User: The target is a bacterial D-aminopeptidase: MKIYVSADIEGVAGVVSPQQGQPGNPEYERARRLMTEEVSAVVAGAFAGGATEVLVNDSHGPMTNLIPELLDPRAELILGKPKPMNMCAGLDGGFSGVMFTGYHTGAGRHGVLAHTVNGFAFRTIRLNGRPCSEATLNGAYAGSLGVPVLLISGDDLTAEECGEHFLDARRVVTKQALGARAARAISPALARERLRTEAEAAVREARTRRLALFTIVPPYRLEIVLNTPALADLAAIIPAAERLDPVTVGFDAGGMGDVLGWVNTVSALSAFLR

The starting minibinder is: MAKMSKVEYYQYVADIAEEAAEELAEQGVEIDDEKFERLLELLKKAFAMYPKGFSYEDAEEFIKAFLS

Modelled complex:
């Protein structure tokens, strides 16, 4: 029973501002500790539920946010970037389930710190016409490998949206969104308690029955709407890209790994115009 | 596309970037050293995340278009 955790920071109970997710800001050190403690609670819950292995992937920003000495020592960690598949690094079909911690809503939607992958560059990501969040992209990648989503945590809007897609996933609401940078959050201690309990229950359920997969049906048409024409000019230089309008490029992809590959490629190159 | 290690692919990208910059310079195109170094850094990151996104020929074409 191998469990994979993709850990972000925006959906952590005490996190509401960009500065809390960015190294070099005073607020960041406390926020990364809160993130680490939520993930550690999930790891402990997963083992209590019967997990034999837990792999945690730091999936936020520089991907060096988690504090290894504060995690349950039974987990292995993937840290740093760049790395293949980015937020899904190390995930394969050998896992019994994935858990998304500290997630948020997608670009252009209501929710605390809403964006999809790269808020500087991406206005919207559509896959087969569907606007995507990181949860839907990573969930569809997991589903394409035969791996169900077992748990998601984040603000109330993230939980609501994901409940419509991840039919068997447990949802932990860490805060109620009041705006893009404001929330009514539960205490960190209560968030950790709920995360531990729900992760345990999620793993126990996955051991006893077949859980629903979230999939997006191939073939895949990826469309990336960029925030400015200059960003689209850059992306359109990629030979595989099709320029669809002044701010939009499209890609045809054979698998969800290729979908994530193009998203991550355009994201990486966008830094040229930062 | 040949199956290469990540290290081998980075070396080929660096070699292609140098050849593209030399070709543009011979054509009278002024190349900003800072722009070149930033582009090379970003391409290496992209290839580390998605190595099959650019063929050898695609990388050369992209570099020339970007620097010109």
């Amino acid at each position: 029973m191998k469990i994979y955790v993709s850990a972000d920071i925006e959906g952590v109970a005490g996190v509401v501002s960009p500065q809390q997710g960015q190294p070099g800001n005073p607020e960041y050190e406390r926020a990364r500790r809160l993130m680490t403690e939520e993930v550690s609670a999930v790891v402990a819950g997963a083992f209590a539920g019967g997990a034999t292995e837990v792999l945690v992937n730091d999936s936020h920003g520089p991907m060096t946010n988690l504090i290894p000495e504060l995690l349950d020592p039974r987990a292995e960690l993937i840290l740093g970037k760049p790395k293949p598949m980015n937020m899904c690094a190390g995930l394969d079909g050998g896992f019994s389930g994935v858990m998304f911690t500290g997630y948020h809503t997608g670009a252009g939607r209501h929710g605390v710190l809403a964006h999809t992958v790269n808020g500087f560059a991406f206005r919207t990501i559509r896959l087969n016409g569907r606007p995507c969040s990181e949860a839907t992209l990573n969930g569809a990648y997991a589903g394409s490998l035969g791996v169900p989503v077992l748990l998601i945590s984040g603000d109330d809007l993230t939980a609501e949206e994901c409940g419509e897609h991840f039919l068997d996933a447990r949802r932990v609401v860490t805060k109620q969104a009041l705006g893009a940078r404001a929330a009514r959050a539960i205490s960190p201690a209560l968030a950790r308690e709920r995360l531990r309990t729900e992760a345990e229950a999620a793993v126990r359920e996955a051991r006893t029955r077949r859980l629903a997969l979230f999939t997006i049906v191939p073939p895949y048409r990826l469309e990336i709407v960029l925030n400015t024409p200059a960003l689209a000019d850059l992306a359109a230089i990629i030979p595989a890209a099709e320029r669809l309008d002044p701010v939009t490029v499209g890609f045809d992809a054979g698998g969800m790994g290729d979908v994530l590959g193009w998203v991550n490629t355009v994201s990486a190159l966008s830094a040229f115009l930062r | 596309m040949a199956k290469m290690s990540k290290v081998e692919y980075y070396q080929y990208v660096a070699d292609i970037a140098e050849e593209a910059a030399e070709e543009l310079a011979e054509q009278g195109v002024e190349i900003d050293d800072e722009k070149f170094e930033r582009l090379l850094e970003l391409l290496k990151k992209a290839f580390a995340m998605y190595p099959k996104g650019f063929s050898y020929e695609d990388a050369e074409e992209f570099i020339k278009a970007f620097l010109s």

Where do they meet?

Reply: The modelled site is a largely hydrophobic helical surface including target L234, I237, W262, L269 and F272, bordered by loop prolines P82 and P239. Residues numbered up to 68 here are the binder's, and higher ones the target's. Structures and outcomes alike are computed, and none is measured.

User: With the start as the incumbent, how does K6L/M49K/K64E fare?

Reply: M49 in helix 2 rests on P82 and N264, while neither lysine has a steady contact. The mutant ranks about level, so the incumbent stays. It docks differently, with L6 on W262 and no lasting contact from K49 or E64.

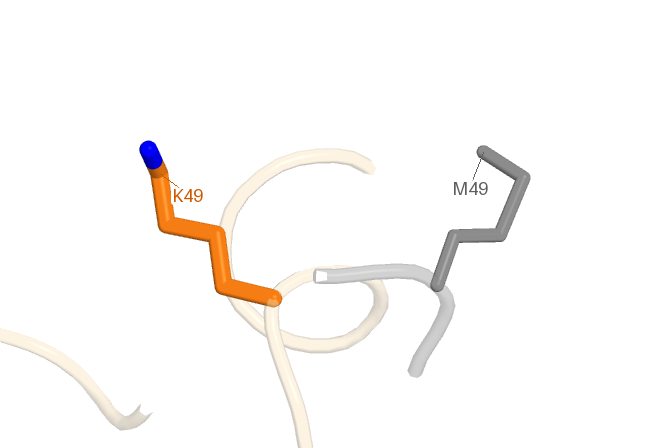
M49K is shown with the old side chain gray and the new orange; target residues, blue in close-ups, are too distant to appear. Each close-up shows one of several predicted models, with close polar atoms joined by dashes; only those that persist from model to model count as bonds in the text.

User: What about A46S/A48Y/G53K?

Reply: In helix 2, A46 touches T265 and A48 touches P82; loop residue G53 grazes W262. Computed binding goes down sharply, and no reliable pose emerges. Three small residues grow, so crowding is plausible.

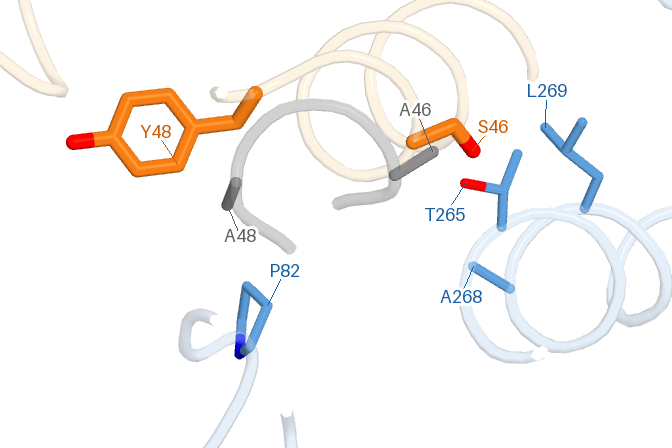
A48Y and A46S appear beside target P82, T265, A268 and L269.

User: And M49L/G53Y/D58Y?

Reply: M49 meets P82 and N264, G53 skims W262, and D58 in helix 3 leans on P239. This mutant ranks far worse and cannot be placed with confidence. The loop may need glycine's flexibility, though that change is not isolated.

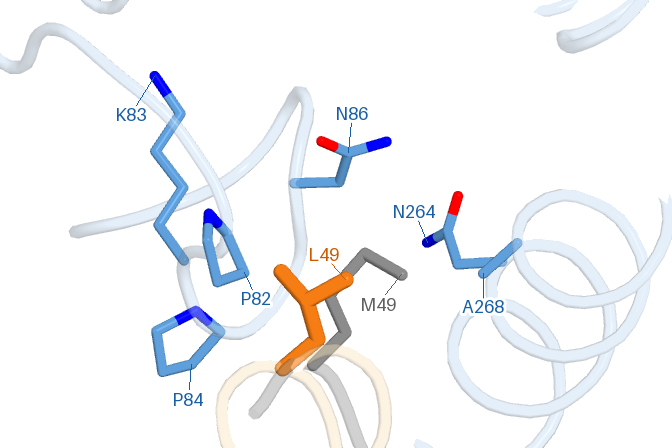
M49L is shown with target P82, N86 and N264.

User: What does L42V/D58H do?

Reply: L42 in helix 2 sits against L269, A271 and F272, and D58 against P239. The pair is far inferior by the score. Its placement is uncertain, so contacts cannot tell whether the shorter valine, the lost charge or their combination matters.

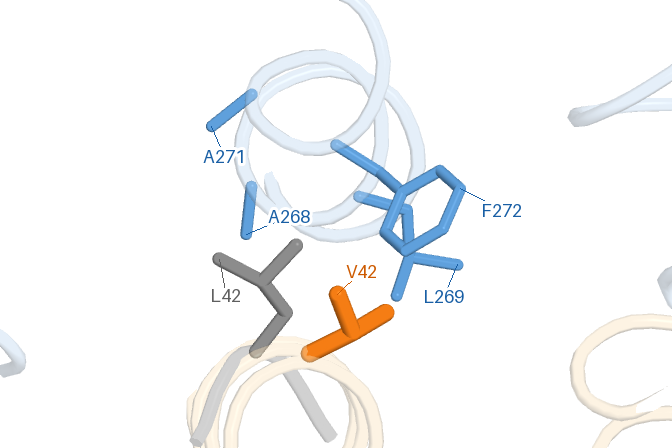
L42V is drawn with target A268, L269, A271 and F272.

User: How about R38F/K45Y/F54V?

Reply: In helix 2, R38 hydrogen-bonds to the backbone of A271 and F272, and K45 touches P82. Loop residue F54 covers I238, P239 and T265. The mutant is predicted to bind far more weakly, with no dependable pose. Losing arginine's hydrogen bonds or the loop's aromatic ring could explain it.

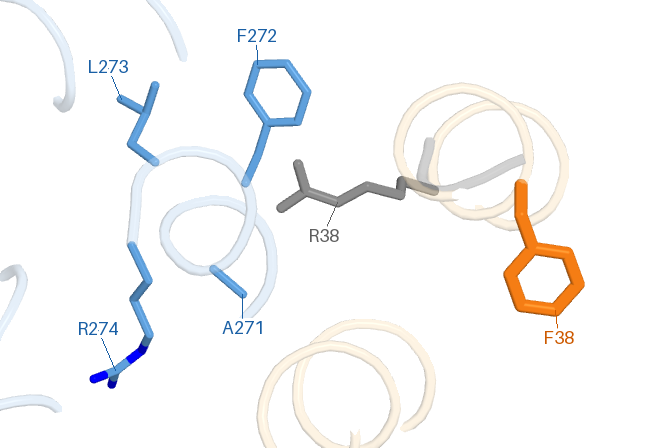
R38F appears alongside target A271, F272, L273 and R274.

User: What happens with Y50D/D58S?

Reply: Loop residue Y50 hydrogen-bonds to D258 and lies against G261 and W262; D58 contacts P239. The ranking is much lower and the docking unresolved. Aspartate removes the ring and may repel D258, although D58S could contribute.

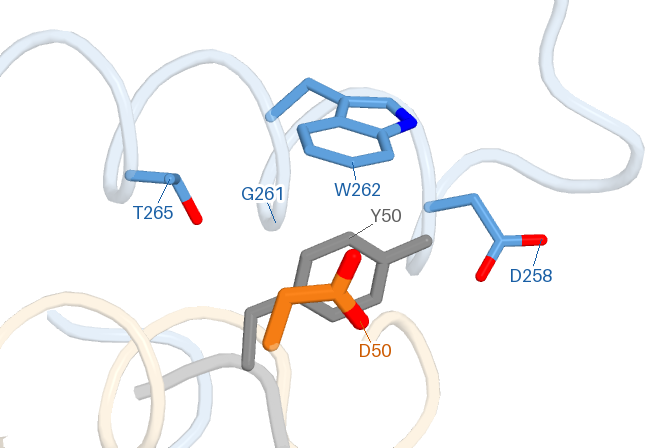
Y50D is shown with target D258, G261, W262 and T265.

User: And L39F/Y50F/D58Y?

Reply: L39 in helix 2 has no steady partner, Y50 bonds to D258, and D58 touches P239. Computed binding is essentially unchanged, and the incumbent remains. In a different pose, F39 reaches F272 while F50 and Y58 lack stable contacts, so the tie says little about the original interface.

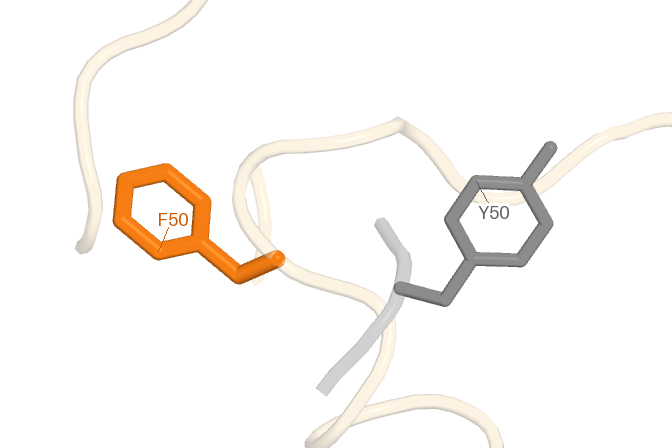
Y50F is shown with no target residue near enough to draw.

User: What of L42M/F54Y/F66R?

Reply: L42 contacts L269, A271 and F272; F54 contacts I238, P239 and T265; and F66 in helix 3 contacts L234 and F272. The result is roughly a tie, and the changes are dropped. The binder sits differently, with none of the new residues steadily engaged. These contacts do not explain the level rank.

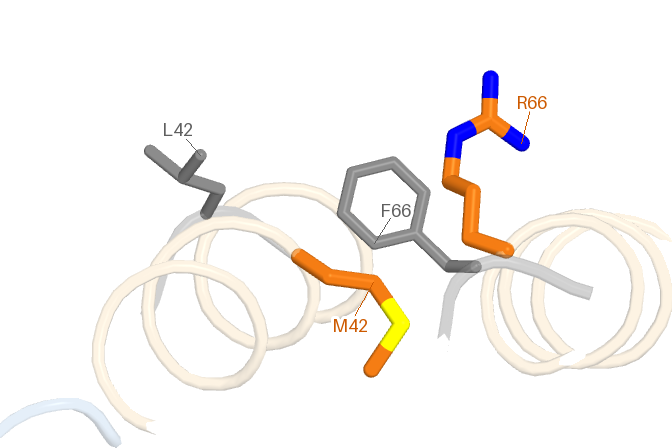
L42M and F66R appear without nearby target residues.

User: How does A48S/Y50H/E61R compare?

Reply: A48 touches P82, Y50 bonds to D258, and E61 in helix 3 brushes P239. The mutant ranks far below the incumbent and has no trustworthy pose. Poorer packing or the charge reversal might be responsible.

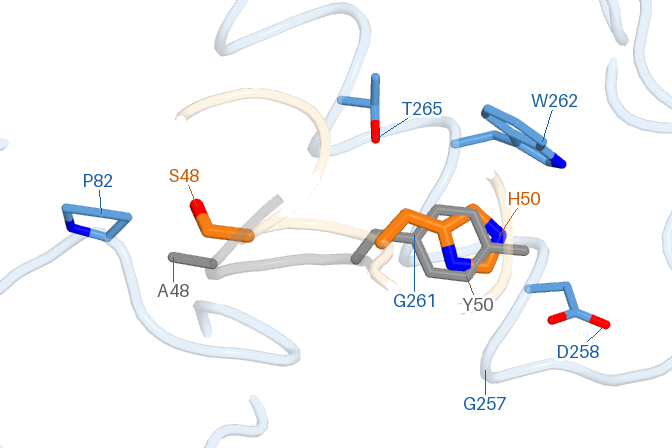
Y50H and A48S are drawn with target P82, D258, G261 and W262.

User: And Y50H/F66A?

Reply: Y50 lies on D258, G261 and W262, and F66 on L234 and F272. By the score the two designs are comparable, so the incumbent is kept. The pose shifts, leaving H50 and A66 without steady contacts. Both original rings may therefore still matter in the incumbent's pose.

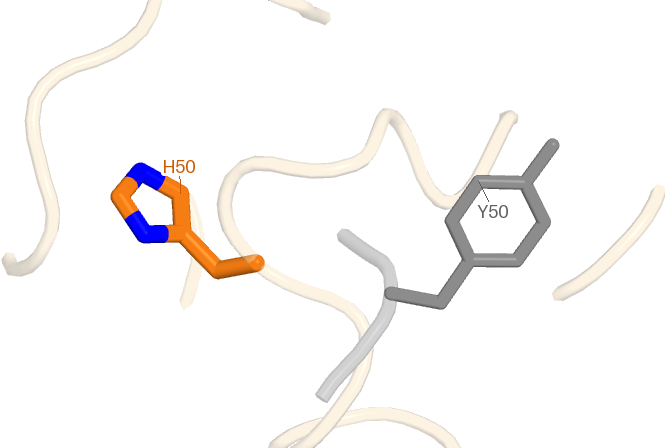
Y50H is shown with no target residue in drawing range.

User: What about K35T/L39P?

Reply: K35 in helix 2 leans on F272, while L39 makes no consistent contact. Computed binding goes down steeply, with no convincing placement. Proline lacks a backbone NH and probably disrupts helix 2, though K35T may share the blame.

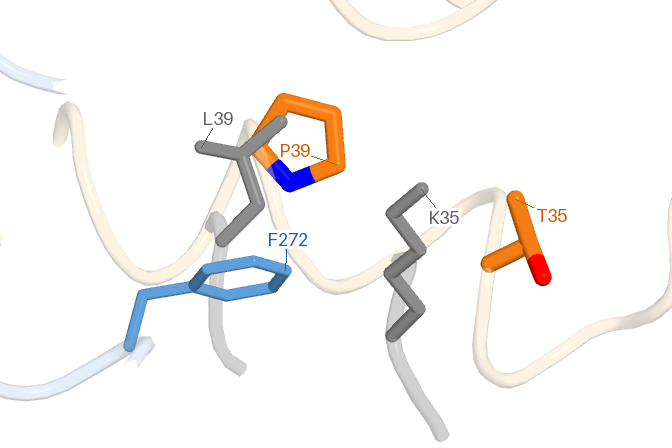
K35T and L39P appear with target F272.

User: How does L39R/L42E/F62R do?

Reply: L39 lacks a steady partner, L42 meets L269, A271 and F272, and F62 in helix 3 nestles against I237, I238 and L269. This mutant is greatly inferior by the score, and its pose is uncertain. Burying charges against a hydrophobic surface is the likely cost.

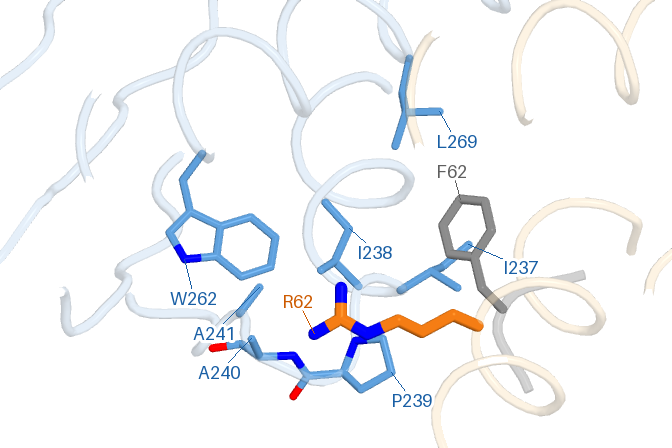
F62R is shown with target I237, I238, P239 and L269.

User: And L42V/K45Y/F62N?

Reply: L42 touches L269, A271 and F272; K45 touches P82; and F62 touches I237, I238 and L269. The mutant is predicted to bind far more tightly and becomes the incumbent.

V42 keeps the same partners, Y45 spreads across K81, P82 and A268, and N62 rests on I237 while hydrogen-bonding to the backbone of A236 and I237. Elsewhere, L39 gains F272, A59 gains P239, and A46 trades T265 for L269.

The broad tyrosine ring and an amide that satisfies backbone groups plausibly help, but no change is isolated. L42V and K45Y each appear in a much poorer mutant too, so the accompanying changes matter.

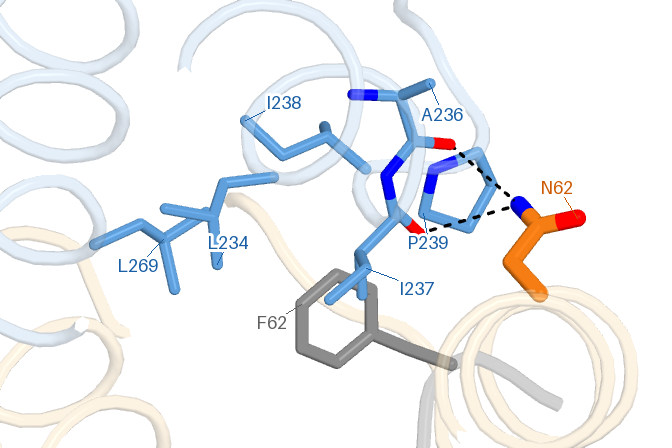
F62N is drawn with target A236, I237, I238 and L269.

User: What does I31V/D58E do on that background?

Reply: Loop residue I31 has no steady target contact, and D58 rests on P239. The mutant ranks better and takes over as the incumbent. V31 still has no steady partner, and E58 stays on P239. The longer glutamate may fit more comfortably, but the contacts do not explain the gain.

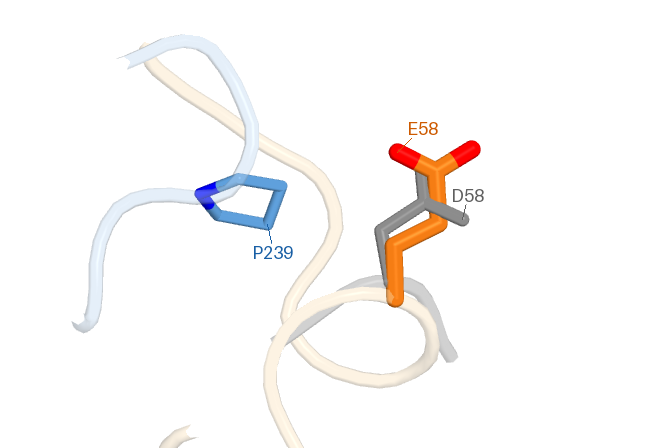
D58E appears beside target P239.

User: Which design is best overall?

Reply: The one carrying I31V/L42V/K45Y/D58E/F62N ranks far higher than the start and has a confidently predicted interface. Its sequence is: MAKMSKVEYYQYVADIAEEAAEELAEQGVEVDDEKFERLLEVLKYAFAMYPKGFSYEEAEENIKAFLS

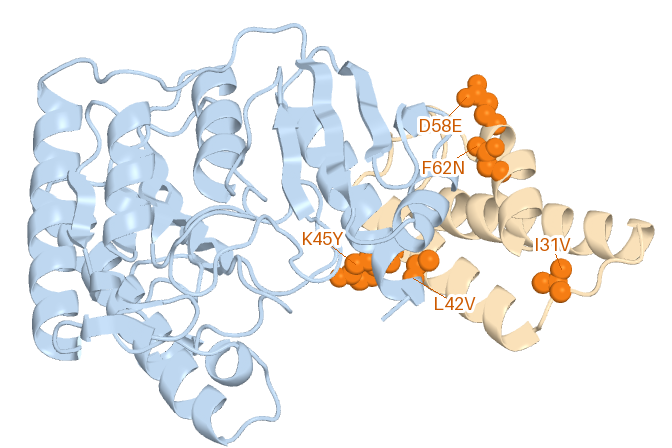
The whole complex shows the target pale blue and the binder pale orange, with side chains that differ from the start as orange spheres.

User: What does this target want from a binder?

Reply: The predictions favor hydrophobic packing from binder V42 and A46 on target L269, L39 and F66 on F272, and F54 on I238, P239 and W262. Aromatic Y45, small A48 and flexible M49 cover target P82, while E58 and A59 meet P239.

They also favor well-placed hydrogen-bond donors: R38 to the F272 backbone, Y50 to D258, and N62 to the backbone of A236 and I237.

They disfavor mutants with charges at binder positions 39, 42 and 62 together, proline in helix 2, aspartate facing D258, or bulky replacements for G53. Each warning comes from combined changes, so none pins the loss on a single residue.